The target is an integrase DNA-binding domain-containing protein from Pseudomonadota, possibly represented here by a single domain.

Target sequence: MMVPPMALTDLKVKNLKPKGKPYKVSDFDGLFVSVQPNGSKLFRFKYRLNGKEGLLSFGKYPAVSLLKVR

Starting nanobody binder (both chains are numbered sequentially): QVQLVESGGGVVQTGDSLMLSCTVSGHTSSIAAMGWFRQTPRKQREFVAAIRVSNDVTIYGNSVKGRFTVSRDNAKNMVYLRMNSLKPEDTAVYFCAVSKSRGFRIFRESKYDYWGQGTQVTVSS

Predicted starting complex, target first:
């Protein structure tokens, strides 16, 4: 199965603005940025393993860059 | 060619701890992930734990999470599996493996390109 091109860039992540509720912006292969109302941008990875969901936290932008996460 | 040699297996009691080591040698510059799998005679090979080389993010099989820790020595091309609170159900041959794939789903056996010969861990009641 072909995976889609990566959806995020550093510039796009930098320009994500908070909203009244948390929201997610997908990148590639289950990686996404969670944007919190307080402005925090958290890199997360959602997966399934043996029928159970898992969620990994890769760190907070900008201390952790998109390049380092990938 | 990449060669992997596991060590540290043995016979232990329920509740004990054990540490497995894996020495990775040869053409190691393209390795993106290092992992541990295990097999019993009655079951398919099971994912245990893995670590991404680029950022040291780890992932664990559901049955070992909270008890096992995967780690690596970034200078020595070694990967470790510390196993705490061992149970009879952990009895298996443990395999070290490495992947050249940079994807996130490093729990998938098909992602792994080179495998060790395995080391036996036996946990007595």
């Amino acid at each position: 199965m072909m995976v889609p091109p990566m959806a995020l860039t550093d510039l796009k992540v930098k320009n994500l603005k908070p909203k009244g509720k948390p929201y997610k912006v997908s990148d590639f292969d289950g990686l996404f940025v969670s944007v919190q109302p307080n402005g925090s941008k958290l890199f997360r990875f959602k997966y399934r393993l043996n029928g159970k969901e898992g969620l990994l936290s890769f760190g907070k932008y900008p201390a952790v860059s998109l390049l380092k996460v990938r | 060619q990449v060669q992997l040699v596991e060590s540290g297996g043995g016979v232990v009691q329920t509740g004990d701890s054990l540490m497995l080591s894996c020495t990775v040698s040869g053409h190691t510059s393209s390795i993106a992930a290092m992992g541990w799998f295990r097999q019993t005679p009655r079951k398919q090979r099971e994912f245990v734990a893995a670590i991404r080389v680029s950022n040291d993010v780890t992932i664990y099989g559901n049955s070992v999470k909270g008890r096992f820790t995967v780690s690596r020595d970034n200078a020595k091309n070694m990967v470790y599996l510390r196993m705490n609170s061992l149970k009879p159900e952990d009895t298996a041959v443990y395999f070290c493996a490495v992947s050249k794939s940079r994807g996130f789903r490093i729990f998938r056996e098909s992602k792994y390109d080179y495998w060790g010969q395995g080391t036996q861990v036996t946990v007595s009641s």

All structures and outcomes below come from computational prediction and have not been tested experimentally.

The F104D change in the binder's CDR3 is predicted to impair binding. The original ring rests against target D29, L31, F45, F58 and R70, and the mutant cannot be placed reliably. A carboxylate probably suits neither this largely hydrophobic patch nor the nearby negative charge.

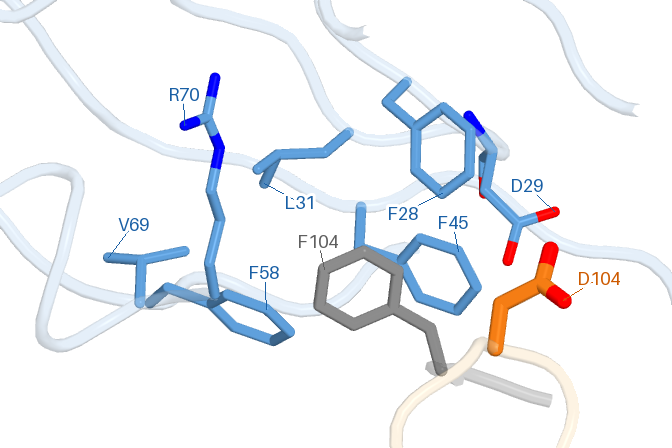
F104D overlaid on the parent's pose near target D29, F45 and F58, with old side chains gray, new ones orange and target residues blue. Here and below, any dashes link polar atoms that lie close in one sampled model; only those that persist from model to model count as bonds in the text.

F104I is also predicted to impair binding. No dependable pose replaces the ring's contacts, although isoleucine is hydrophobic. Shape seems to matter too, and branching close to the backbone may fit poorly here.

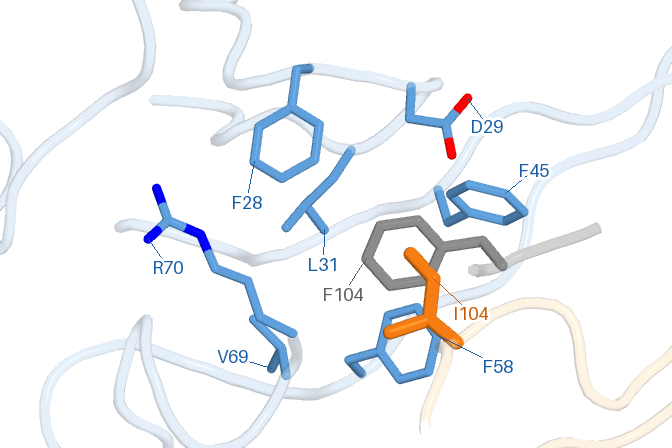
F104I with target L31, F45 and F58.

For F107V, also in CDR3, the prediction is impaired binding. Binder F107 lies against target Y47 and L49, whereas the mutant's placement is uncertain. Valine may be too short to span both residues.

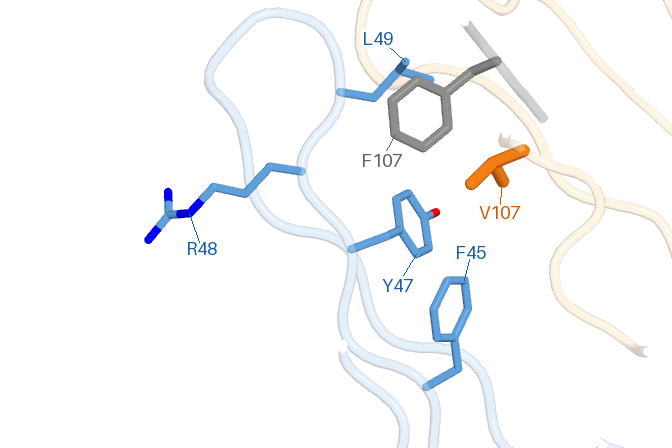
F107V with target Y47 and L49.

F104M is predicted to leave binding about the same, and the parent sequence is kept. Methionine touches only target F45 and F58, suggesting that a flexible hydrophobic chain on these two rings can substitute for phenylalanine's wider contacts.

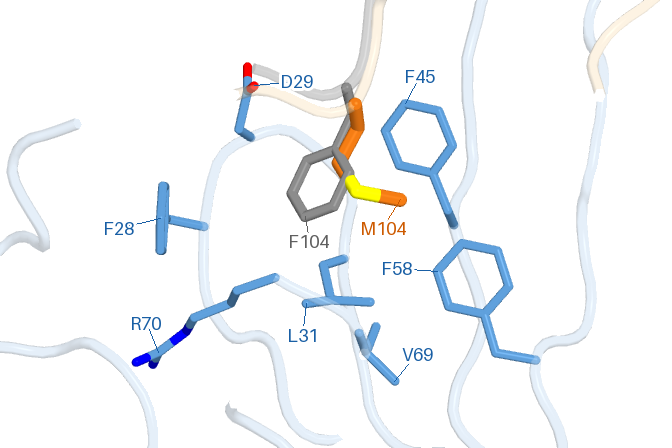
F104M with target F45 and F58.

Together, N55T in CDR2 and F107I are predicted to impair binding. In the parent sequence, binder N55 hydrogen-bonds to the backbone of target V69, and binder F107 covers target Y47 and L49. The mutant has no reliable pose, and either change could be responsible.

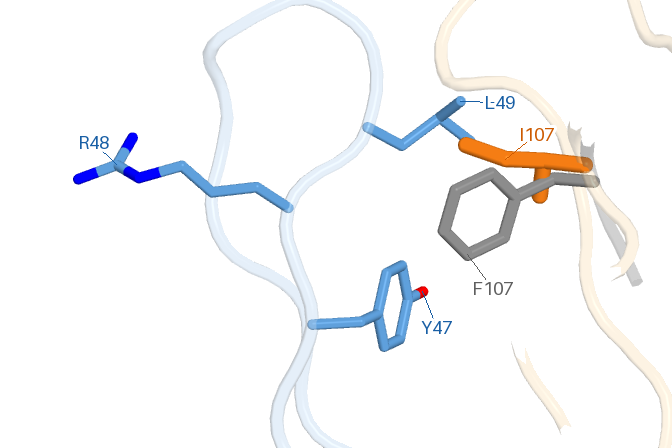
F107I overlaid on the parent's pose near target Y47 and L49.

Combining F104W with F107Y has little predicted effect on binding, so neither is retained. Tryptophan contacts target F28, L31, F45, F58 and V69, and its backbone hydrogen-bonds to target D29. Tyrosine preserves the packing against target Y47 and L49. Both sites appear to tolerate other aromatics, at least in combination.

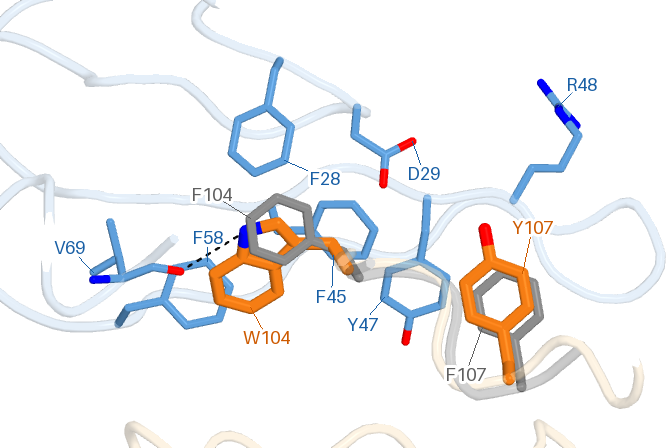
F104W and F107Y with target F28, F45, Y47 and F58.

The CDR2 pair R52Y and S54V is predicted to improve binding, and this mutant becomes the parent sequence. Arginine's hydrogen bond to the target V69 backbone gives way to tyrosine packing against target L56 and F58. Valine meets target K68, which serine only grazed. Binder N55 gains a hydrogen bond to the target F58 backbone, while binder F104 loses contact with target D29. Added hydrophobic packing plausibly helps, though the two changes cannot be credited separately.

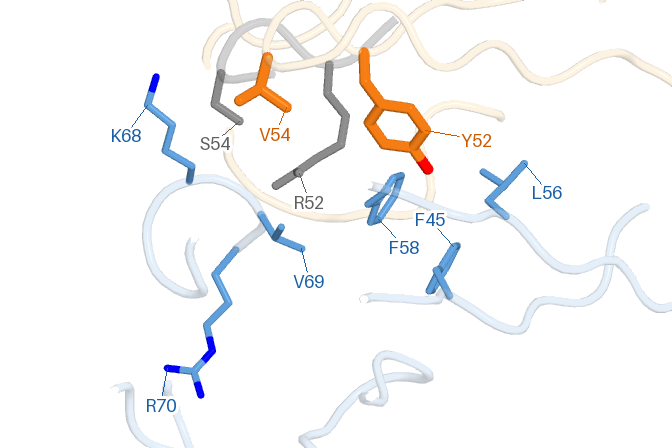
R52Y and S54V with target L56, F58 and K68.

With R105H in CDR3, predicted binding is essentially unchanged, and arginine stays. It forms a salt bridge with target D29, hydrogen-bonds to that residue's backbone and leans on target F45. Histidine contacts both residues and hydrogen-bonds to D29, so the salt bridge itself seems dispensable.

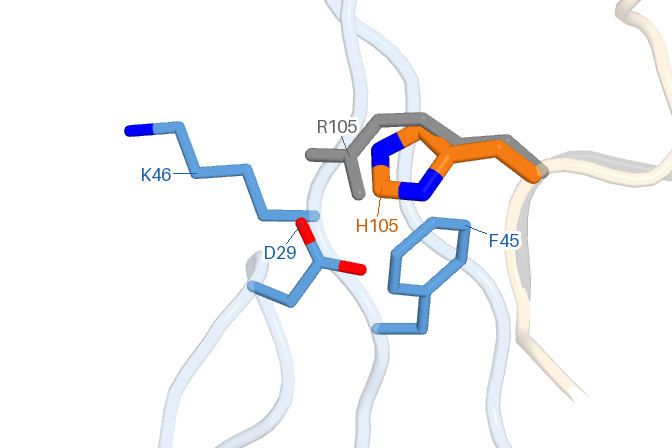
R105H with target D29 and F45.

F104L is predicted to improve binding and is carried forward. Phenylalanine touches target L31, F45, F58, V69 and R70 in the parent sequence, whereas leucine keeps only F45 and F58. Binder R102 also gains a hydrogen bond to the target L67 backbone. Leucine, which branches farther out than isoleucine, may fit the two rings while letting the loop settle differently.

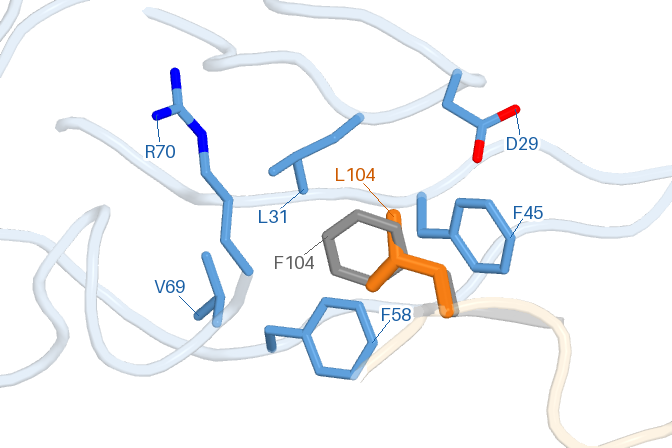
F104L with target L31, F45 and F58.

The CDR3 double mutant R102F and L104R is predicted to impair binding severely. Position 102 trades hydrogen bonds to the backbone of target L67 and K68 for packing against target F58, K68 and V69. The new arginine extends leucine's contacts to target F28 and L31 and hydrogen-bonds to the backbone of F28 and D29, while binder V57 loses target F58. Partly burying a charge could be costly, as could losing the original hydrogen bonds.

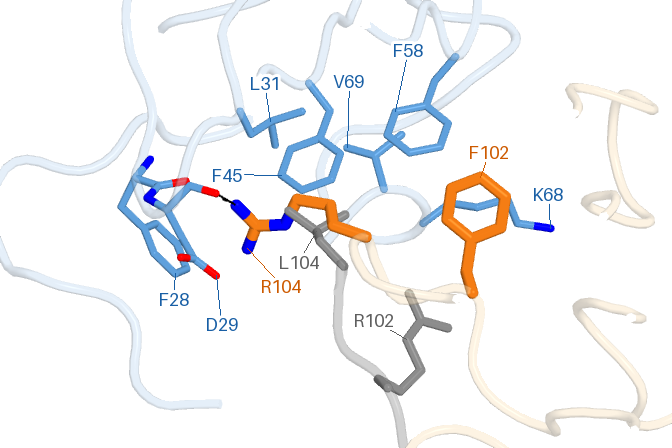
R102F and L104R with target F28, F45, F58 and K68.

A large impairment of binding is predicted for R105P. Arginine's contacts with target D29 and F45 give way to an unreliable pose. Unlike histidine, proline cannot donate a hydrogen bond, and it may also distort CDR3.

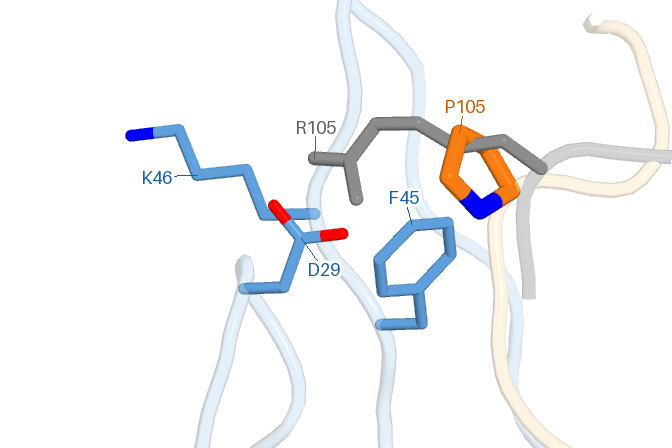
R105P with target D29 and F45.

V54N makes no appreciable difference to predicted binding and is not adopted. Packing against target K68 is exchanged for a hydrogen bond to its backbone, while binder L104 and R105 add contacts with target L31 and D29, respectively. Position 54 apparently accepts either kind of side chain.

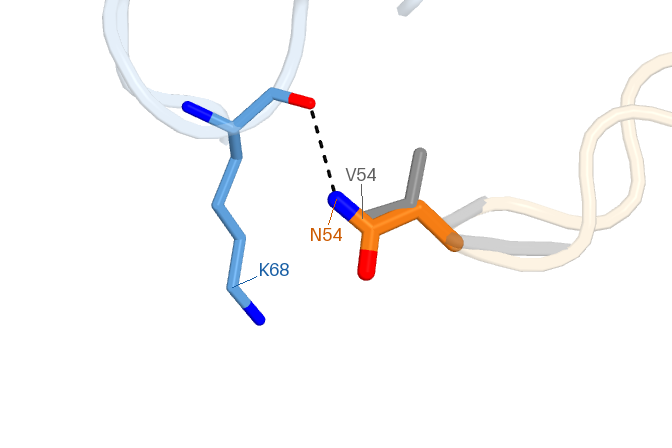
V54N with target K68.

G103S in CDR3 is predicted to be neutral for binding, leaving the parent sequence in place. Glycine only brushes target R70 and serine makes no consistent contact, so the loop seems to have room for a small side chain here.

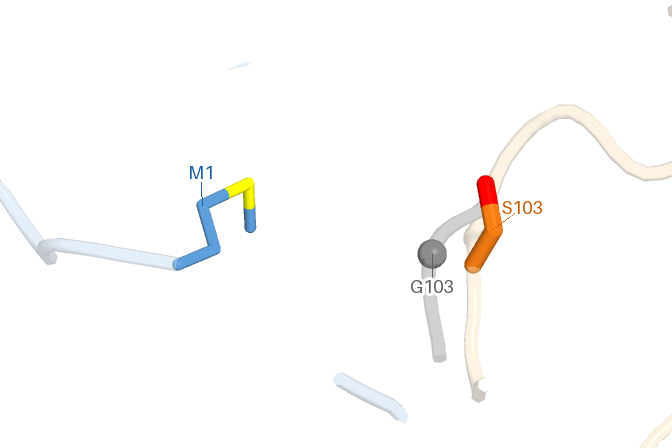
G103S with target M1.

Binding is predicted to be impaired by Y52L. Tyrosine lies across target L56 and F58, but leucine scarcely reaches F58. Binder L104 and R105 pick up contacts with target L31 and D29, which apparently do not make up for the missing ring.

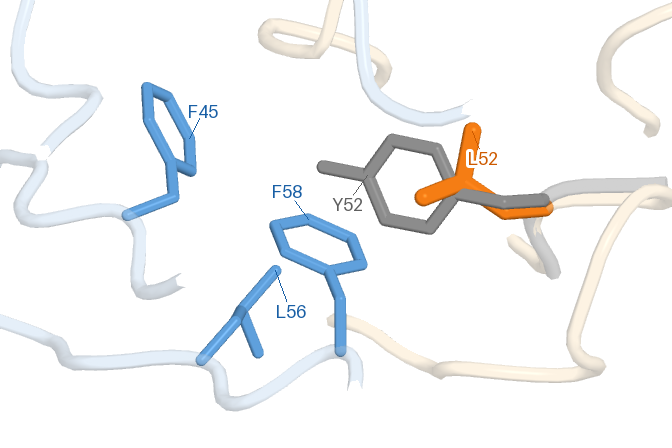
Y52L with target L56 and F58.

Y52F together with I59P, both in CDR2, is predicted to impair binding greatly. In the parent sequence, tyrosine contacts target L56 and F58, and isoleucine contacts target Y47 and L56. The mutant cannot be positioned with confidence. Proline may disrupt the binder's backbone, although loss of the tyrosine hydroxyl could also contribute.

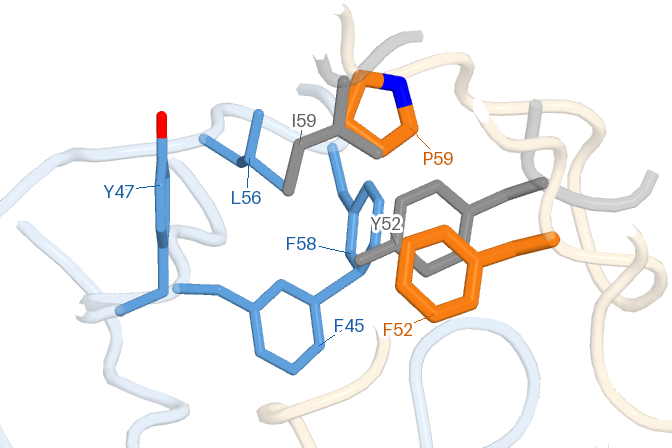
Y52F and I59P with target Y47, L56 and F58.

For N55Q, the prediction is improved binding, and the change joins the parent sequence. Asparagine by now makes only marginal contact with target F58. Glutamine packs against target F58 and V69 and hydrogen-bonds to the V69 backbone. Its extra methylene probably supplies the reach, outweighing the loss of binder V54's contact with target K68 and binder R102's bond to target L67.

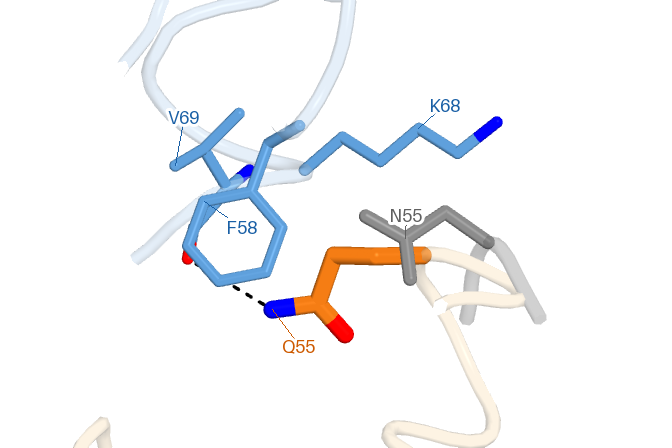
N55Q with target F58 and V69.

L104G is predicted to impair binding. Leucine now sits against target F28, F45 and F58, while glycine hardly touches even F45. Binder R102 regains its bond to the target L67 backbone, but this seems not to compensate for leaving the aromatic patch uncovered.

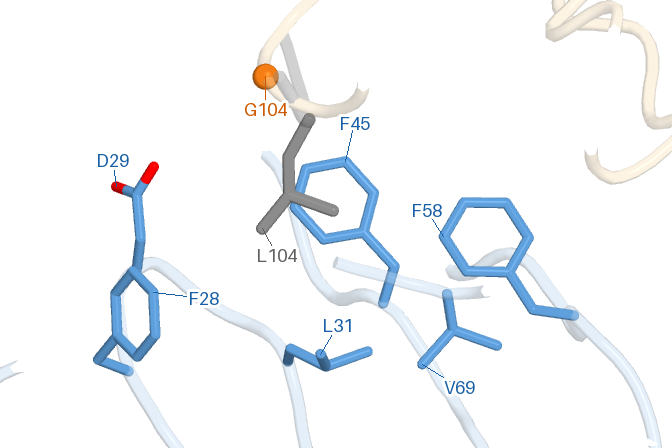
L104G with target F28, F45 and F58.

Pairing Q55Y with I59R is predicted to impair binding sharply. Glutamine's contacts with target F58 and V69 and isoleucine's with target Y47 and L56 are replaced by no credible pose. Tyrosine may be too bulky, or arginine ill suited to a hydrophobic site; the mutant does not distinguish these explanations.

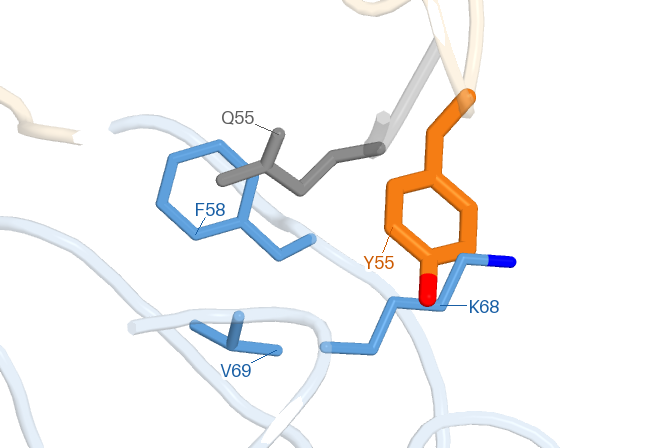
Q55Y overlaid on the parent's pose near target F58, K68 and V69.

The best design carries R52Y, S54V, N55Q and F104L. It is predicted to bind far better than the starting nanobody, with moderate confidence in the modelled interface.

Best sequence: QVQLVESGGGVVQTGDSLMLSCTVSGHTSSIAAMGWFRQTPRKQREFVAAIYVVQDVTIYGNSVKGRFTVSRDNAKNMVYLRMNSLKPEDTAVYFCAVSKSRGLRIFRESKYDYWGQGTQVTVSS

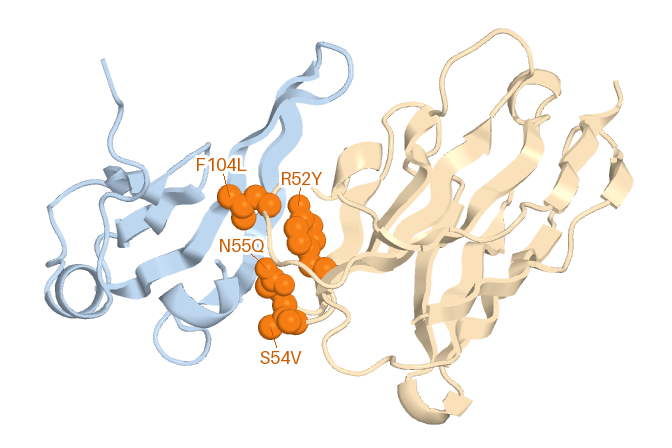
The final complex, with the target pale blue, the binder pale orange and side chains that differ from the start as orange spheres.

The predictions favor a binder that covers the hydrophobic face of the target's strands. At binder position 104, target F28, F45 and F58 are best served by leucine, with methionine and phenylalanine workable. Aspartate, isoleucine and glycine are disfavored there. Aromatic rings are preferred at binder 52, against target L56 and F58, and at binder 107, against target Y47 and L49, where smaller aliphatic side chains fare worse. Binder F47, V57 and I59 complete the hydrophobic cover, though none is tested alone.

Around this face, the predictions favor hydrogen-bond donors: glutamine at binder 55 for the target V69 backbone, and arginine or histidine at binder 105 for target D29. Binder N62 and R102 add bonds to the backbone of target L49 and K68, respectively, while binder positions 54 and 103 tolerate the small changes tried. Proline at binder 105 is best avoided, as are, less certainly because they appear only in double mutants, proline or arginine at 59 and arginine at 104.